# Side-chain replacements in a minibinder against a CGNR zinc finger protein

The target was a bacterial zinc finger CGNR domain-containing protein.

Target sequence: MAARHRPTPAHPPVPKGELRDGFKFRSGRLSLDLPATLAGRLQDVPRDLLQAPADLGRWLVAAGLATQMQEPSAEELTQARELREAIYRLGMARARGESFSARDRAILNRWAAEPPPAPQLGPRGLLWTGAGVRGQLAAVARDAAELLGGPFAERIRNCSQEGCALLFVDTSRSGQRRWCSMAGCGNKAKVAEFRRRQRADTR

Starting binder sequence: PEEELLLTAVVVKQPDGIRYDINAFRVRREDGSIIYRIRVIIYQGSARIELDFDFPTLLDVDDAYEEYIDEVR

Structure prediction before any mutation:
Amino acid sequence: MAARHRPTPAHPPVPKGELRDGFKFRSGRLSLDLPATLAGRLQDVPRDLLQAPADLGRWLVAAGLATQMQEPSAEELTQARELREAIYRLGMARARGESFSARDRAILNRWAAEPPPAPQLGPRGLLWTGAGVRGQLAAVARDAAELLGGPFAERIRNCSQEGCALLFVDTSRSGQRRWCSMAGCGNKAKVAEFRRRQRADTR
Amino acid sequence: PEEELLLTAVVVKQPDGIRYDINAFRVRREDGSIIYRIRVIIYQGSARIELDFDFPTLLDVDDAYEEYIDEVR
């Protein structure tokens, strides 16, 4: 069996930017970026960006969890979607001040217990064990558990733009951030307001 | 209301050439309260769109100003 996702001798740089390979990384937290892969979640026809196993592989690279494309199984894709939806429901429950579903906690905790990638000192430097898809999903679940059960849980917000379902951590000093992105959803809200005022003025 | 200009930037986003004038102000309202405002003017062809984002503190507007510029670049 060929080792197609071998560890590199050094940690790769973390990918930067809010949009990477068509995926949104706007939440401020790794675990909340996974729910963003269901685009238009609250709209009539949502679009799942994780349609095929290769899409999950691309997301794991874009998230900075893998250095090169891997080949997730169809089962791993199904499980990643299940984890994604559990994280979303738990994050929404926390944002609304509601209790966590026991079923969703169990899904999260099963993944958080999986071994994550672990550093090893090899004869030529740093190697990583457990650097496959399952270890990478375990890292996502661990981040979610730490967020949801930790001090920043009170800062989890749902974006205020109509039709946007994105969750984010409000790191602002006031704690009053309303949108997942100022130039994205913030602009959309303000442009709609501007255009309503223009139509009222031209009557 | 009186506006004091704090920060100013112009970004031209390539390749479509859309121009963003991004300014931050301290605004003294008629009731004496202080707010902070980012005004974005977007020039797209012959269209001019003016957007205001208001914040309660200077630190919030500093953070939001940098975020906006990074997002449009």

All structures and outcomes described here were computed, by predicting each complex and assessing its interface, and none was measured.

Step 1. The binder replacements D52W and F53V, in strand 4, reduced predicted binding. F53 had rested against target W179, M182, G186 and K190, while the backbone of D52 hydrogen-bonded to K190. The variant could not be placed reliably. Valine may have been too small for that surface, though the tryptophan could also have been responsible.

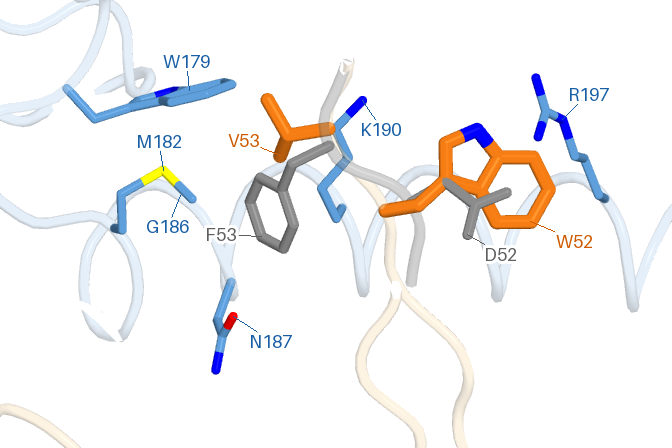
D52W and F53V overlaid on the earlier pose near target W179, M182 and K190, with old side chains gray, new ones orange and target residues blue. Each close-up shows one of several predicted models, with close polar atoms joined by dashes; some don't hold up in repeat predictions, and the text doesn't count them.

Step 2. With E50D, A64K and E67K made in the starting design, predicted affinity fell. Binder E50 and A64 had only grazed the target, whereas E67 formed a salt bridge with target R177. No dependable pose emerged, so repulsion between the new lysines and that arginine was only a possible explanation.

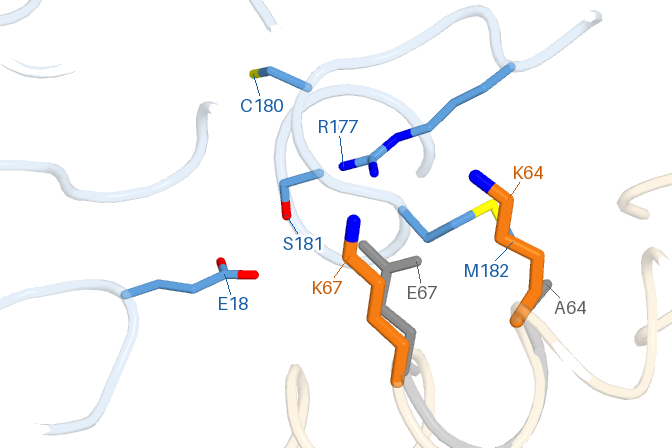
A64K and E67K overlaid on the earlier pose near target R177 and M182.

Step 3. E67Q, in helix 1, was predicted to strengthen binding greatly. The salt bridge to target R177 gave way to packing against R177 and M182, and binder D63 gained hydrogen bonds to target S174, although the backbone bond from binder D52 to target K190 disappeared. A neutral amide may have suited the spot beside methionine better than a charge. This variant became the working design.

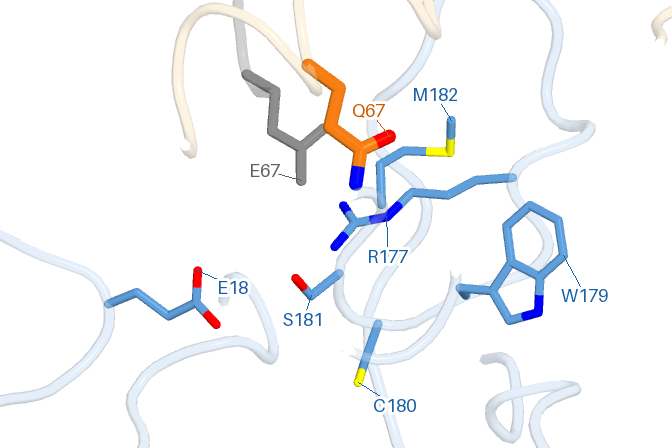
E67Q beside target R177, W179 and M182.

Step 4. I49W and D60E together raised predicted affinity sharply, and both were kept. In the working design, I49 had lacked a stable contact, but W49 reached target H11, P12 and P13. Binder I18 and I42 also met P13. Position 60 traded a hydrogen bond to target S174 for packing on Q176. Aromatic rings stack well on prolines, a plausible source of the gain, although this step did not separate the replacements.

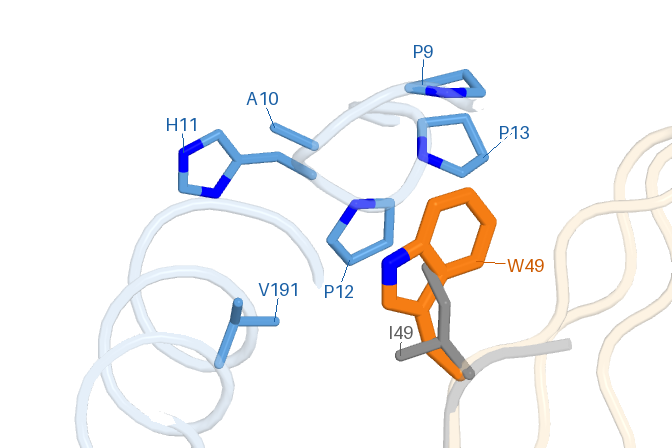
I49W near target H11, P12 and P13, with the old binder overlaid on the new pose.

Step 5. After W49P, predicted binding was greatly reduced. Proline offered no broad ring to cover target H11, P12 and P13, and it lacks the backbone NH used in strand pairing. Either could have mattered, but the modelled complex was too uncertain to tell.

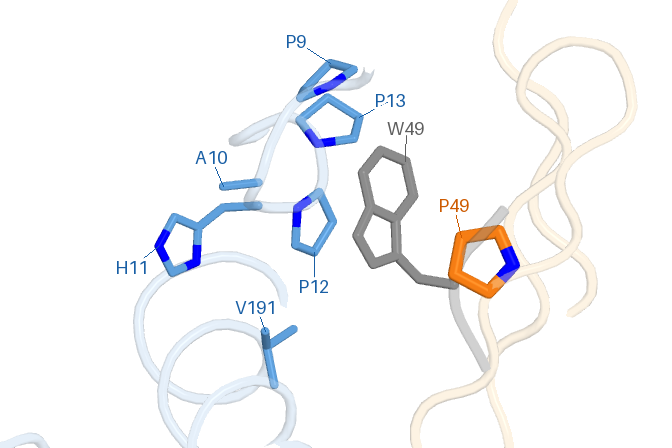
W49P overlaid on the earlier pose along target P9 to P13.

Step 6. The pair E60D and D63A was predicted to weaken binding. Binder D60 recovered its hydrogen bond to target S174. Alanine, however, kept nothing of D63's salt bridge to target R173 or its hydrogen bonds to the R173 backbone and S174, and binder L59 lost contact with the same loop. The recovered bond apparently could not make up for that network.

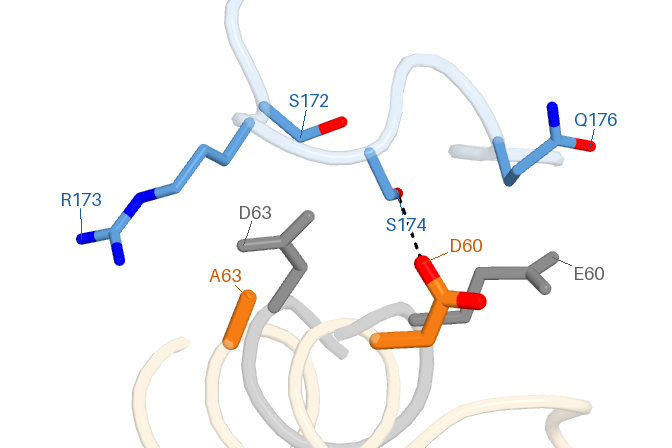
E60D and D63A beside target S172, R173, S174 and Q176.

Step 7. L51I, D52K and D62E improved predicted binding and entered the working design. Binder I51 still touched target N187 and K190 but exchanged V191 for P12. Position 52 remained at the fringe of K190, and position 62 kept its salt bridge to target R173. The new proline contact may have helped, but no single replacement could be credited.

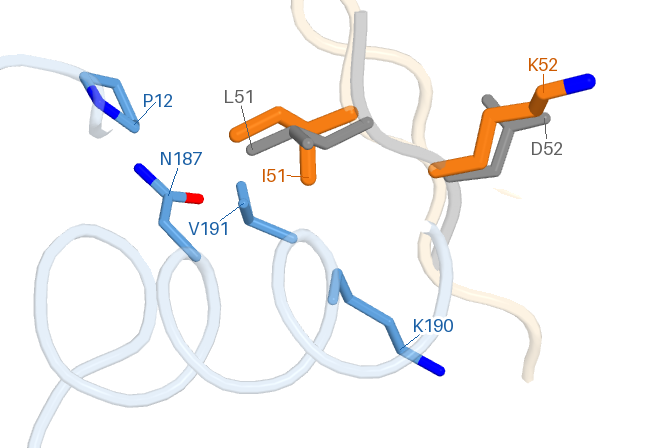
L51I and D52K near target P12, N187, K190 and V191.

Step 8. With W49Q and K52D, predicted affinity fell steeply. Binder W49 had covered target P9, H11, P12 and P13, whereas glutamine merely brushed V191. Binder I18 and I42 also lost their proline contacts. Position 52 stayed marginal, so the missing tryptophan was the likelier cause.

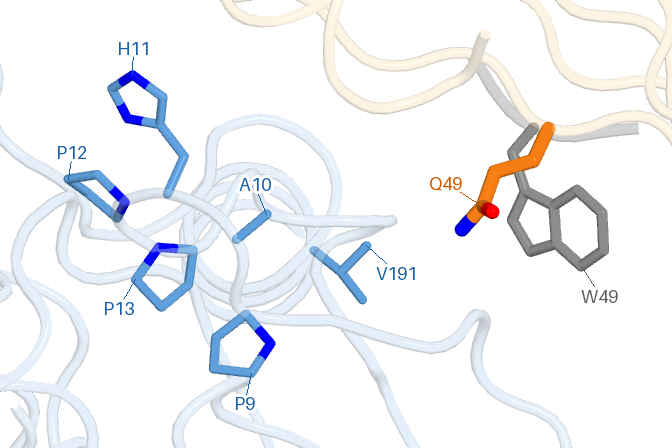
W49Q with target P9 to P13 and V191.

Step 9. Y68F, in helix 1, was predicted to weaken binding greatly. The ring still lay against target M182 and A183, but its hydrogen bond and packing with N187 were gone. Binder I51 also lost contact with target K190, and binder Q67 lost a hydrogen bond to target R177. Because only a hydroxyl was removed, the result suggested that its bond to N187 helped anchor the interface.

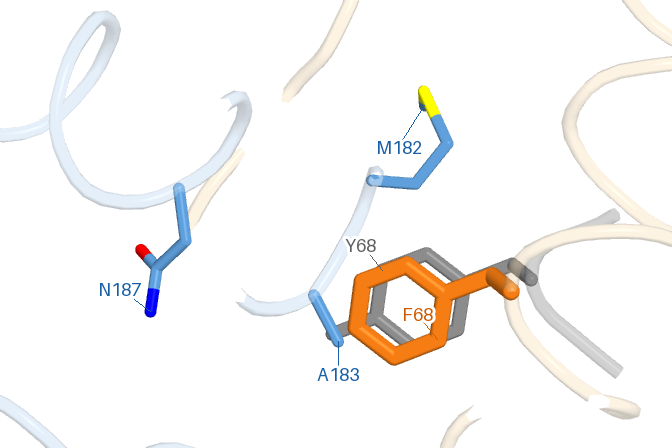
Y68F beside target M182, A183 and N187.

Step 10. Combining W49T with L59E brought a large drop in predicted affinity. Binder E59 kept the packing on target R173 and S174 and added a salt bridge to R173. T49, though, made no lasting contact, and binder I18 and I42 again left the target prolines. The lost packing seemed to outweigh any benefit from the extra charge pair.

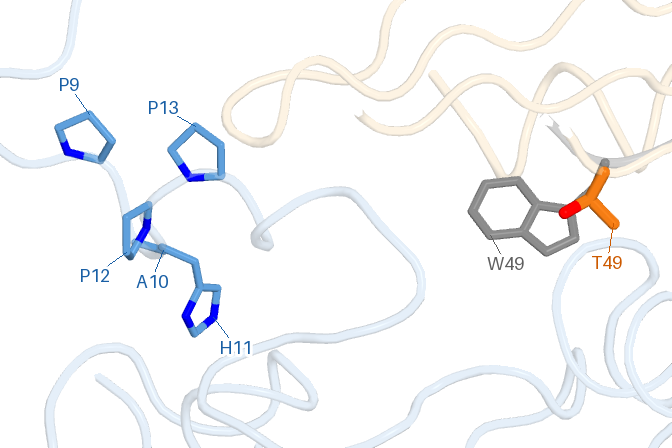
W49T alongside target P9 to P13.

Step 11. K52W, D54Y and A64E left predicted binding much reduced. Their own contacts explained little: position 52 still skimmed target K190, position 54 kept its backbone hydrogen bond to target R178, and position 64 still met target M182. Elsewhere, binder Q67 lost its hold on target R177, and binder I42 left target P12. A glutamate in place of the small A64 may have crowded Q67, but it was not tested alone.

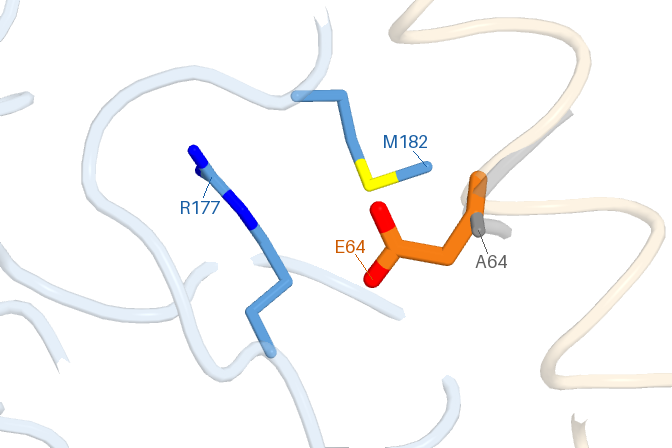
A64E near target R177 and M182.

Step 12. When W49P, F53W and E60D were combined, predicted affinity fell sharply. The old residues had contacted the target's proline-rich loop, the surface around W179, and Q176, respectively, but the variant gave no trustworthy pose for comparison. W49P had been very damaging alone, so this step said little about tryptophan at position 53.

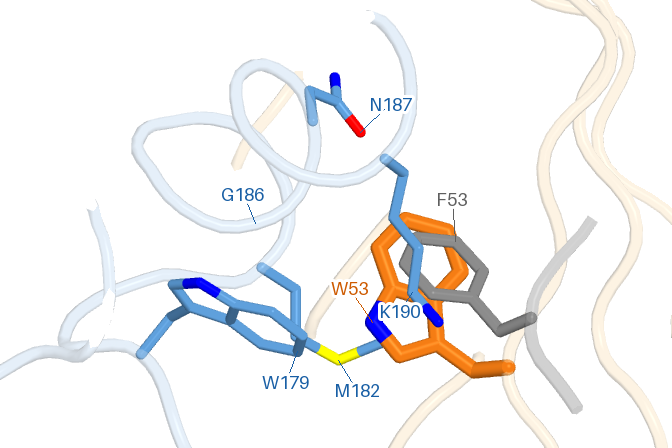
F53W among target W179, M182, G186, N187 and K190.

Step 13. D63N and E71D reduced predicted binding. Binder N63 kept a hydrogen bond to target S174 but lost the R173 salt bridge and the bonds to that loop's backbone. Binder D71 preserved the hydrogen bonds to the backbone of target M182 and A183 and added one to S181. These contacts pointed to the lost charge at position 63 as the more probable cause.

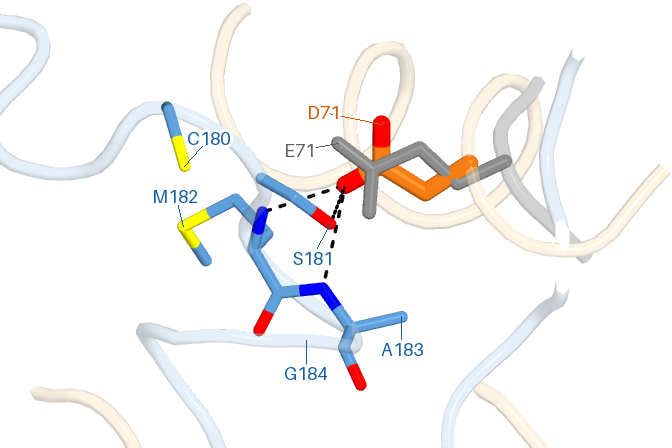
E71D next to target S181, M182 and A183.

Step 14. The replacements I42F, E62D and D63S were predicted to weaken binding substantially. Binder F42 stayed on target P12 and P13 and also reached N187, while binder D62 still paired with target R173. Of the network around binder D63, serine retained only a hydrogen bond to the target S174 backbone. As in steps 6 and 13, removing this aspartate was the leading suspect.

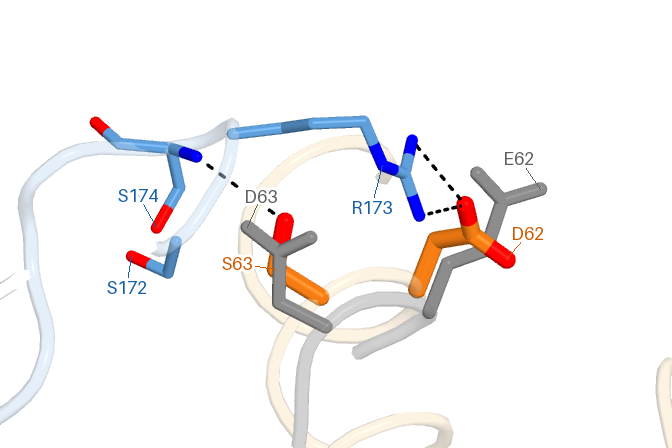
E62D and D63S beside target S172, R173 and S174.

Step 15. With Q44D and K52E, predicted binding was essentially unchanged, and the working design stayed as it was. Before and after, these binder positions made only glancing contact with target P13 and K190, respectively. Tolerance of a charge reversal suggested that K52 had contributed little in step 7.

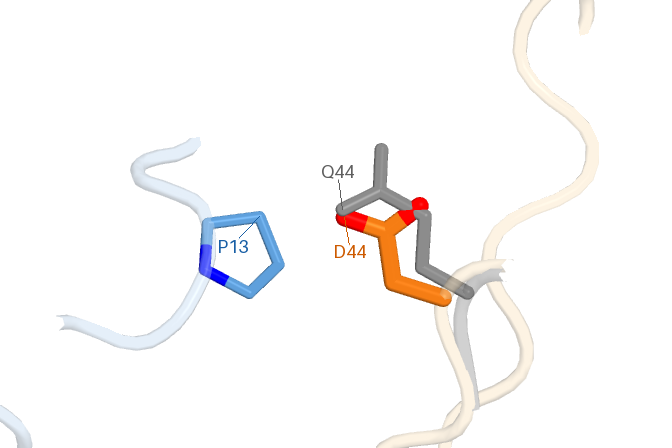
Q44D near target P13.

Step 16. W49L, I51L and K52D lowered predicted affinity. Binder L49 settled on target V191 instead of the proline-rich loop, L51 likewise exchanged target P12 for V191, and position 52 remained peripheral. The penalty was milder than in the variants with glutamine or threonine at position 49, perhaps because leucine still supplied some hydrophobic packing.

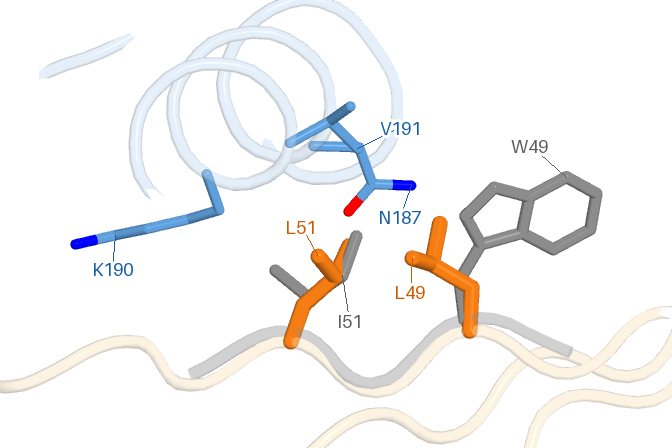
W49L and I51L near target N187, K190 and V191, with the old binder overlaid on the new pose.

The best design overall was the working design from step 7. It carried I49W, L51I, D52K, D60E, D62E and E67Q, its interface was modelled with confidence, and its predicted binding was far stronger than that of the starting design.

Final binder sequence: PEEELLLTAVVVKQPDGIRYDINAFRVRREDGSIIYRIRVIIYQGSARWEIKFDFPTLLEVEDAYEQYIDEVR

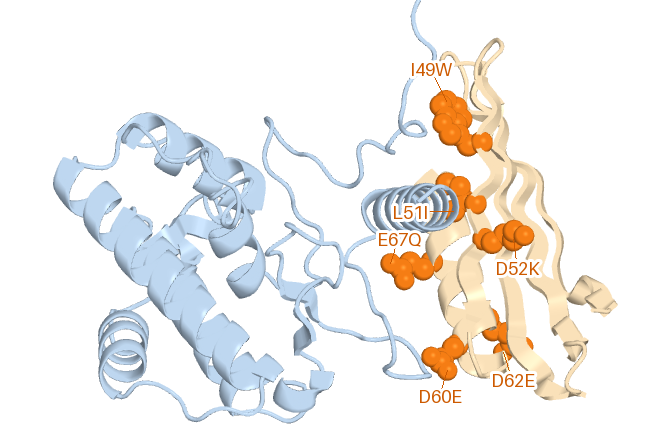
The final complex, with the target pale blue, the binder pale orange and side chains that differ from the start as orange spheres.

On the binder's strands, the predictions favored hydrophobic side chains. Tryptophan suited position 49, spread across target P9, H11, P12 and P13, with binder I18, I42 and I51 packing on the same loop. Binder F53 covered target W179, M182, G186 and K190, although it was never varied alone.

On the binder's helix, they favored specific polar groups: aspartate at 63 for target R173 and S174, neutral glutamine at 67 between target R177 and M182, and tyrosine at 68 with its hydroxyl available to target N187. The best design also held acidic residues at 62 and 66 beside target R173, a small alanine at 64 against target M182, and a carboxylate at 71 bonded to the backbone of target M182 and A183. Binder positions 44 and 52 appeared tolerant.

The predictions argued against proline or other smaller side chains at binder position 49 and against removing the hydroxyl of Y68. On the less direct evidence of combined replacements, they also disfavored giving up the charge at 63 or placing a long, charged side chain at 64.